# Shaping a minibinder for chemotaxis protein CheW

The target is CheW from a Gemmatimonadaceae bacterium, a member of the family that couples chemoreceptors to the kinase CheA. Its site combines largely hydrophobic strands with neighboring loops and helices that carry charged residues.

Target sequence, possibly a single domain: MNVLLFEVARQRYALPMHSVKEIIRAVSVSVLPETPPIVAGVINVRGSIIPVLNMRARFGADARAVHPSEHFIIVDEQHRLMALRVDRAVEMAQVEDAEIEKVAGVAGAAPYVVGALKMPDGLVLIHDPAAFLSEAESIALSTAMTAQEDG

Starting binder, 92 residues: DRRRRIERARRLLREMQRADNGGDEGDFGREFRAMLPELQEAWRELHDDDDDDDDDDEEDELLLLFLLLAQVFFALKERRDDRRRRRRRRRR

Here is the predicted structure of the unmutated complex.
């Protein structure tokens, strides 16, 4: 299984590489009114308006202004593009299934986390891009984006 | 010290689970951020010592705590963010 390793607030995380469309350096984000706190705003990538999720906010880290050294990881989830604002996109890694501990039996309650990657130097949380937004957050974002398009 | 870290993690997990059930808005962000490095250190200590007879059970417990703490934290944070949105709407 191929994963993309990234850092937020000095912790390593992973997401499945098949969800990743591209990685770009952070750019200025346009504020989108009436979005959940996790949504930093939107960016325009080749004509597509893509919401930017503040992964520091999702992981409970202190807020900070977007810095040019940061990356946006653009993921495609169920035909929705989202940009994950992270401190640094680190590397792609190929991992064996035996190195992955999956959340069993409990995942149905609040499945922001798919599992953990076991490494000798640390544990890495594997996140499902489909779960980065709650249902309520997804609805609020969709409403806000529709309002912006219509003016 | 590894055992103390695990006990602190269990206590934090129980507090967060109780808040999840009872709607408490305590500041678990600071505690969660502080606990992650503690669990990482416990994990590294476990894998530096190759003569520990209890590695498999303790490894499984660390993995479970790591996953459950993250899962409950994200659920609590979502609920707290929803309540903040509702309070802002009521001011209007």
């Amino acid at each position: 299984m191929n994963v993309l390793l990234f850092e937020v607030a000095r912790q390593r995380y992973a997401l499945p590489m098949h969800s990743v469309k591209e990685i770009i350096r952070a750019v200025s984000v346009s504020v989108l009114p009436e979005t959940p706190p996790i949504v930093a705003g939107v960016i325009n990538v080749r004509g597509s308006i893509i919401p930017v999720l503040n992964m520091r906010a999702r992981f409970g880290a202190d807020a900070r202004a977007v810095h040019p050294s940061e990356h946006f990881i653009i993921v495609d989830e169920q035909h929705r593009l989202m940009a994950l604002r992270v401190d640094r996109a680190v590397e792609m890694a190929q991992v064996e299934d035996a190195e992955i501990e999956k959340v069993a039996g409990v995942a149905g309650a609040a499945p922001y986390v798919v599992g953990a990657l076991k490494m000798p130097d640390g544990l890495v949380l594997i996140h499902d891009p489909a779960a980065f937004l709650s249902e309520a957050e997804s609805i609020a974002l969709s409403t806000a984006m529709t309002a912006q398009e219509d003016g | 010290d590894r055992r103390r870290r695990i006990e602190r993690a269990r206590r934090l997990l129980r507090e967060m689970q109780r808040a999840d059930n009872g709607g408490d808005e305590g500041d678990f962000g600071r505690e969660f951020r502080a606990m992650l490095p503690e669990l990482q250190e416990a994990w590294r200590e476990l894998h530096d010592d190759d003569d520990d007879d209890d590695d498999d059970d303790e490894e499984d417990e660390l993995l479970l705590l790591f996953l459950l703490l993250a899962q409950v934290f994200f659920a609590l944070k979502e609920r707290r963010d929803d309540r903040r949105r509702r309070r802002r709407r009521r001011r209007r």

All structures and outcomes here are computed predictions from a model's assessment of the interface, not measurements. Each candidate makes one or more swaps in the baseline, the best binder so far.

## Phe74Trp/Lys77Met

Problem: On binder helix 3, Phe74 touches target Phe59, Tyr112, Val113 and His127, while Lys77 hydrogen-bonds to the target's Ala57 backbone. What do tryptophan and methionine do here?

Solution: Predicted binding is essentially unchanged, and the baseline stays. Trp74 trades target Val113 for Arg58 and Phe132, while Met77 loses the hydrogen bond. The effects may cancel, or both may be small.

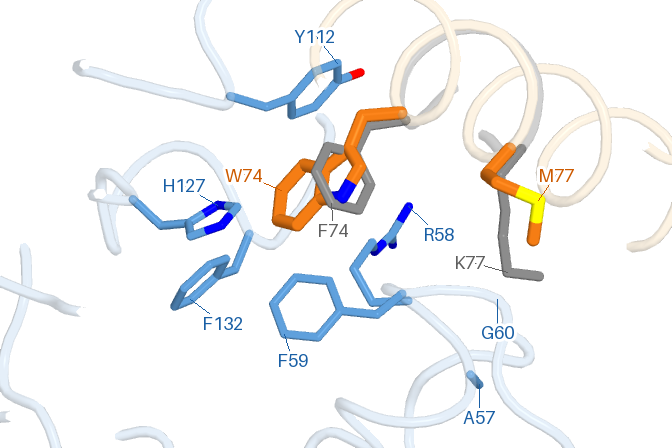
Phe74Trp/Lys77Met near target Ala57, Phe59 and Tyr112, with old side chains gray, new ones orange and target residues blue. Throughout, dashed lines are the polar contacts of just the one model drawn; the text follows the consensus of the predictions, so the two can differ.

## Leu64Arg

Problem: Binder Leu64, on helix 3, has no lasting target contact. Does a positive charge matter here?

Solution: The calculation is indifferent, so leucine stays. Arginine finds no steady partner either, which probably explains the tie.

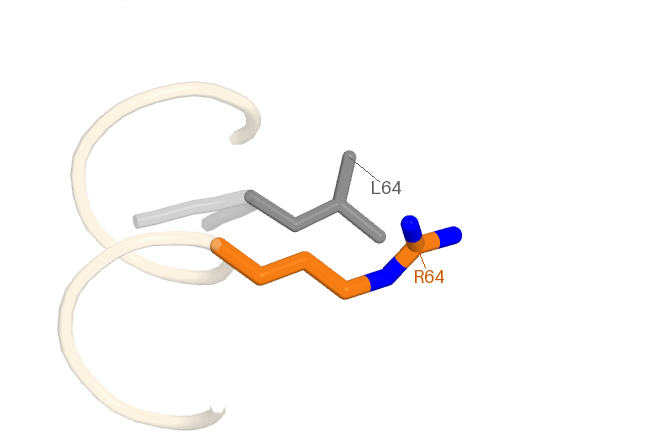
Leu64Arg, with no target residue near enough to draw.

## Ala70Phe

Problem: Binder Ala70, on helix 3, rests against target Leu125. What happens when its methyl group acquires a ring?

Solution: The result is a large predicted gain and a new baseline. Phe70 keeps target Leu125 and also reaches Tyr13, probably filling hydrophobic space that alanine leaves empty.

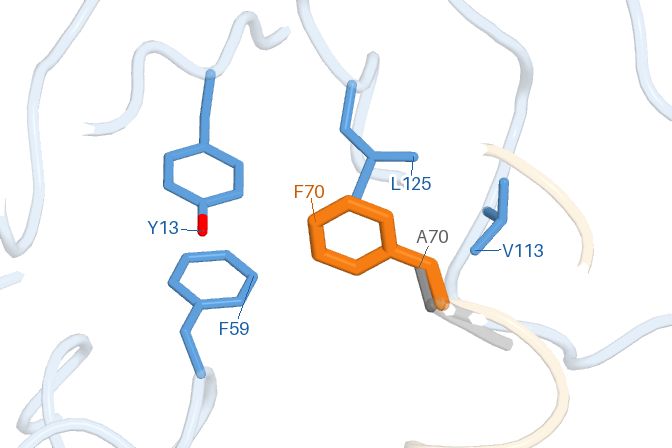
Ala70Phe among target Tyr13, Phe59, Val113 and Leu125.

## Phe73Tyr

Problem: One turn along, binder Phe73 lies against target Phe59. What does adding a hydroxyl do?

Solution: The swap is predicted to improve binding and is carried forward. Tyr73 retains the ring contact and hydrogen-bonds to the backbone of target Arg58 and Gly60. These bonds plausibly supply the gain, although contacts also rearrange elsewhere.

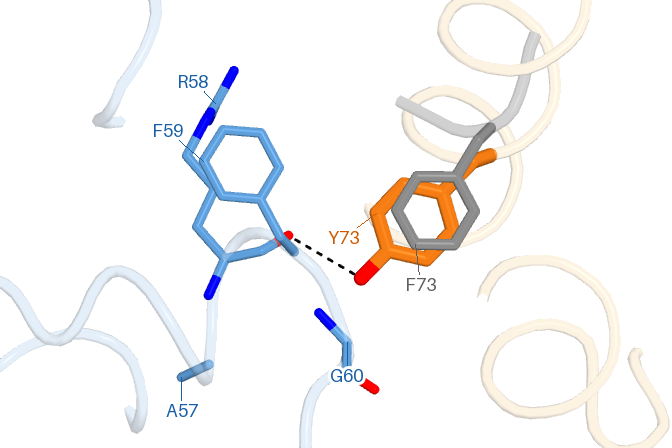
Phe73Tyr beside target Arg58, Phe59 and Gly60.

## Gln71Asn/Phe74Val

Problem: Binder Gln71 hydrogen-bonds to the backbone of target Gly108 and Ala109, and binder Phe74 touches target Arg58, Phe59 and Tyr112. How do shorter side chains fare?

Solution: They are strongly disfavored by the calculation and dropped. The binder cannot be placed reliably, so its new contacts are unknown. Lost reach is a plausible cause, but this pair cannot separate the swaps.

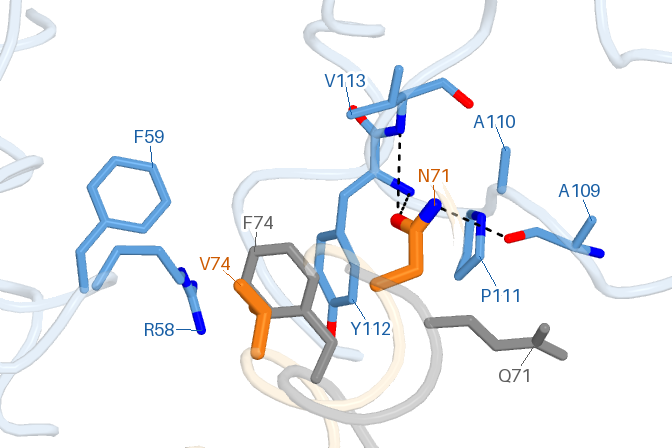
Gln71Asn/Phe74Val near target Phe59, Ala109 and Tyr112.

## Leu64Trp/Leu67Val

Problem: On binder helix 3, Leu64 now meets target Val106, while Leu67 touches target Ala110, Val113 and Leu125. What follows from enlarging the first and shrinking the second?

Solution: The candidate underperforms in silico and is set aside. Both new side chains contact target Val103 in place of their former partners. Valine may be too short to reach target Leu125, though either swap could be responsible.

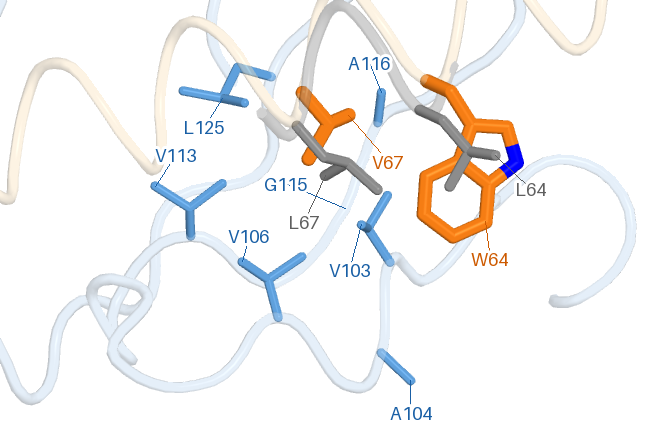
Leu64Trp/Leu67Val near target Val103, Val106, Val113 and Leu125.

## Leu67Ile

Problem: Binder Leu67 sits against target Ala110, Val113 and Leu125. How does its isomer compare?

Solution: Isoleucine is predicted to weaken binding, so leucine remains. Its contacts move to target Glu101, Val103 and Ala116. Like valine, isoleucine branches next to the backbone, suggesting that shape matters here as well as hydrophobicity.

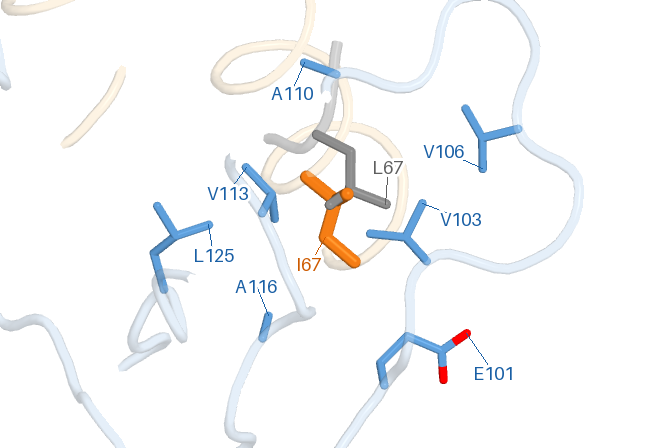
Leu67Ile among target Glu101, Val103, Val113 and Leu125.

## Arg33Leu/Arg88Asn

Problem: Binder Arg33, on helix 2, hydrogen-bonds to the target's Gly60 backbone, while binder Arg88, on helix 3, has no stable partner. What comes of neutralizing both?

Solution: A predicted loss leaves the baseline in place. Leu33 touches target Gly60 and Ala61 without the hydrogen bond, and Asn88 stays unengaged. Leucine's packing may not repay the missing bond, but neither swap is tested alone.

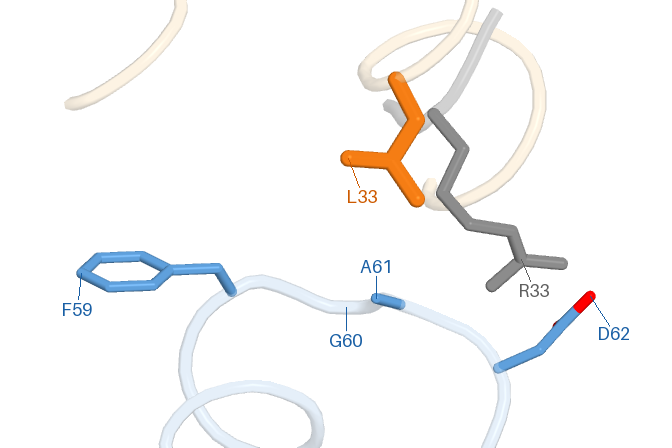
Arg33Leu beside target Gly60, Ala61 and Asp62.

## Gly29Tyr

Problem: Binder Gly29, on helix 2, only grazes target Gly60. What does a large aromatic side chain change?

Solution: The prediction hardly moves, and glycine stays. Tyrosine also just brushes target Gly60, so its bulk apparently adds little interface.

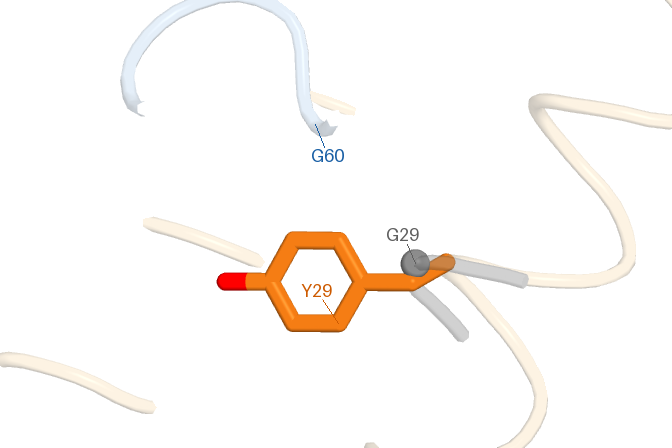
Gly29Tyr near target Gly60.

## Phe74Val

Problem: Binder Phe74 contacts target Arg58, Phe59 and Tyr112. How does valine fare with binder Gln71 left intact?

Solution: It is predicted to impair binding severely and is discarded. No dependable bound arrangement emerges. This swap alone suffices for a large loss, suggesting that the ring anchors the binder.

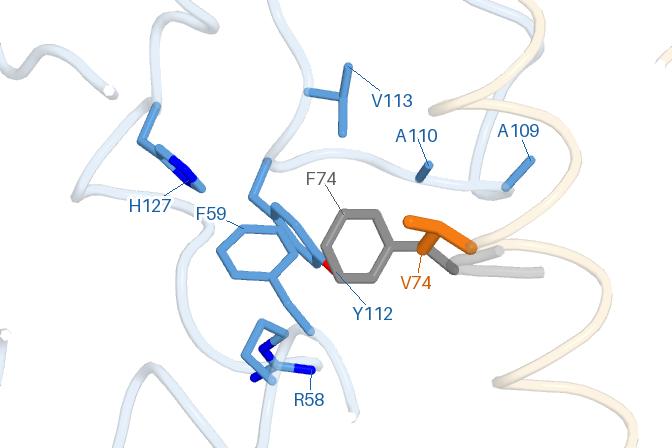
Phe74Val among target Arg58, Phe59 and Tyr112.

## Arg33Phe/Arg85Trp

Problem: Binder Arg33 bonds to the target's Gly60 backbone, and binder Arg85, late in helix 3, touches target Ala136. What if both become aromatic?

Solution: The pair outperforms the baseline in silico and replaces it. The binder shifts, with Phe33 against target Phe59 and Trp85 against target Glu34, Thr35, Pro36 and Ala140. Broad rings may bury enough surface to outweigh the lost hydrogen bond, though neither swap can be credited separately.

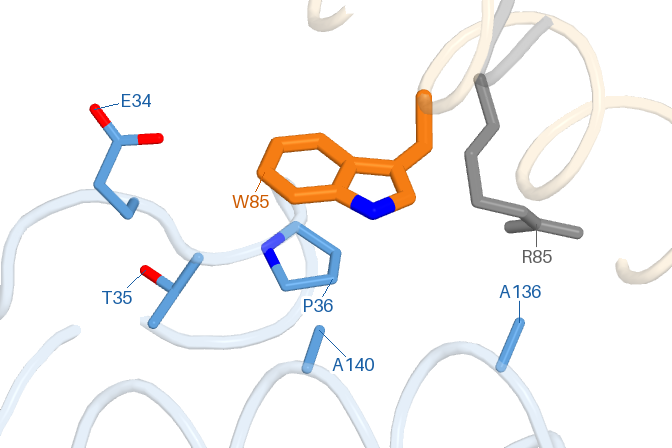
Arg85Trp near target Glu34, Thr35, Pro36 and Ala140.

## Arg44Val/Phe74Val

Problem: Binder Arg44, on helix 2, hydrogen-bonds to the target's Asp121 backbone. Binder Phe74 now touches target Arg58, Phe59, Tyr112, Val113, Leu125 and His127. What does valine at both positions do?

Solution: The predicted loss is large, and neither swap is kept. Val44 still touches target Asp121 but loses the bond, while Val74 retains only target Tyr112. Given the earlier single swap, the missing ring is the likelier cause.

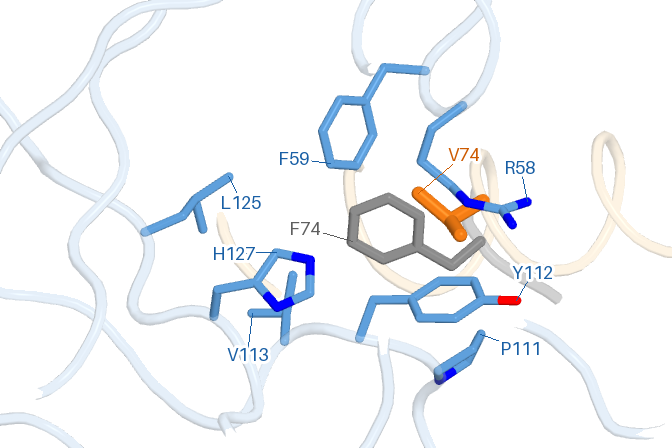
Phe74Val near target Phe59, Tyr112, Leu125 and His127.

## Trp43Val/Glu78Val

Problem: Binder Trp43, on helix 2, lies against target Lys118, Gly122 and Leu123 and bonds to the Met119 backbone. Binder Glu78, on helix 3, hydrogen-bonds to target Tyr112. How do valines compare?

Solution: They are disfavored by the calculation, so the baseline holds. Val43 reaches only target Leu123, while Val78 stays against target Tyr112 and Ser134 without a hydrogen bond. Reduced packing and bonding probably contribute.

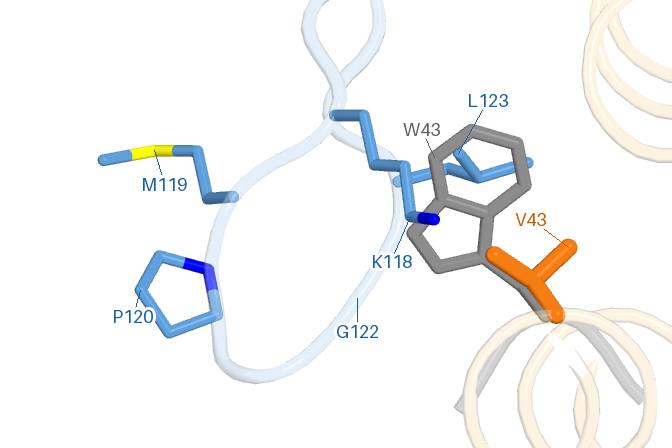
Trp43Val beside target Lys118, Met119 and Leu123.

## Trp43Val

Problem: Binder Trp43 spans the target's turn from Lys118 to Leu123. What happens when it alone becomes valine?

Solution: This candidate underperforms sharply in silico and is dropped. Again only the contact with target Leu123 survives, and the indole's broad face and hydrogen-bonding NH are probably both missed. The milder loss alongside Glu78Val hints at compensation, which the contacts do not clearly explain.

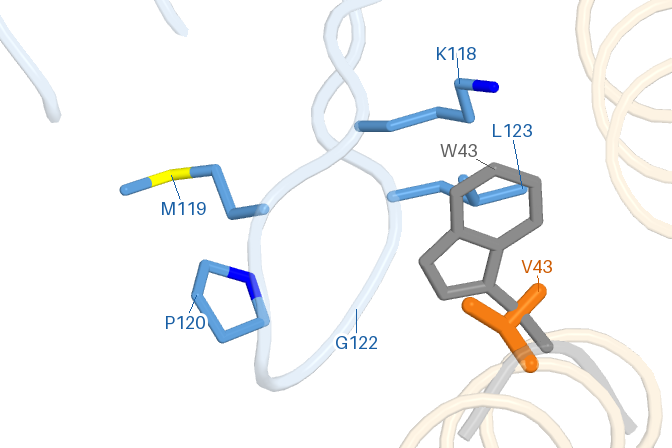
Trp43Val near target Met119, Gly122 and Leu123.

## Phe74Ala

Problem: Binder Phe74 nestles among target residues including Phe59, Tyr112, Leu125 and His127. How does helix-friendly alanine fare?

Solution: It is predicted to weaken binding greatly, so phenylalanine stays. Ala74 touches only target Tyr112. With tryptophan tolerated in an earlier pair and valine disfavored, this pocket appears to need a large ring.

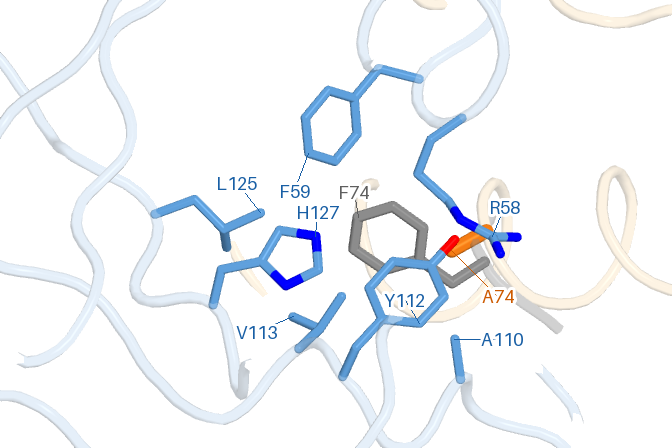
Phe74Ala among target Phe59, Tyr112, Leu125 and His127.

## Asp60Ser

Problem: Binder Asp60, on helix 3, makes no persistent target contact in this baseline. Does removing its charge matter?

Solution: Predicted binding stays about level, and the swap is not adopted. Serine is likewise unengaged, so the interface probably depends little on this position.

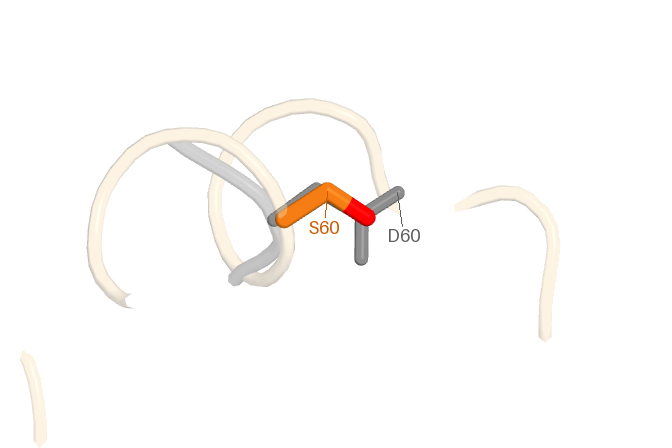
Asp60Ser, with no target residue close enough to show.

## Leu36Asn

Problem: Binder Leu36, on helix 2, leans on target Gln11. What does a polar side chain of similar size do?

Solution: It brings a large predicted loss and is rejected. The binder has no reliable placement. Burying an amide without hydrogen-bond partners may be costly, though leucine's modest contact does not by itself explain so large an effect.

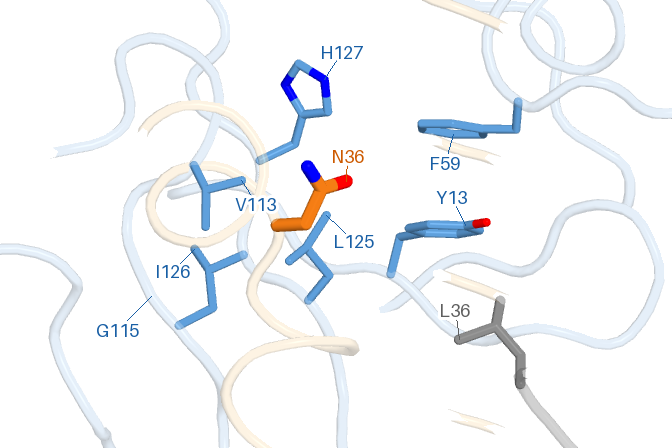
Leu36Asn laid onto the baseline's pose, near target Tyr13, Phe59 and Leu125.

## The final design and what CheW wants

The best design carries Arg33Phe/Ala70Phe/Phe73Tyr/Arg85Trp. It far outperforms the start in silico, and its interface is confidently predicted.

Final sequence: DRRRRIERARRLLREMQRADNGGDEGDFGREFFAMLPELQEAWRELHDDDDDDDDDDEEDELLLLFLLLFQVYFALKERRDDRRWRRRRRRR

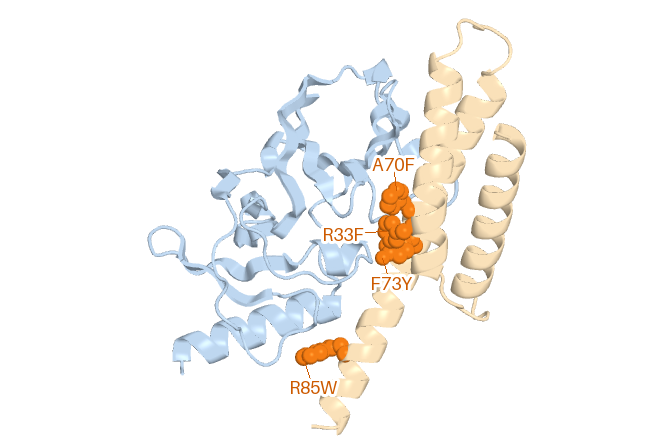
The final complex, with the target pale blue, the binder pale orange and side chains that differ from the start as orange spheres.

The predictions favor an aromatic core on binder helix 3: Phe70 against target Tyr13 and Leu125, Tyr73 bonding to the target backbone around Phe59, and a large ring at binder position 74. On binder helix 2, they favor tryptophan at 43 for packing and a backbone hydrogen bond, and nonpolar leucine at 36. Leucine is also preferred at binder position 67, while Phe33 and Trp85 are favored as a pair.

The calculations argue against small side chains at binder positions 43 and 74, branching next to the backbone at 67, and asparagine at 36. Swaps that engage no new target surface, as at binder positions 29 and 60, leave predicted binding about where it is.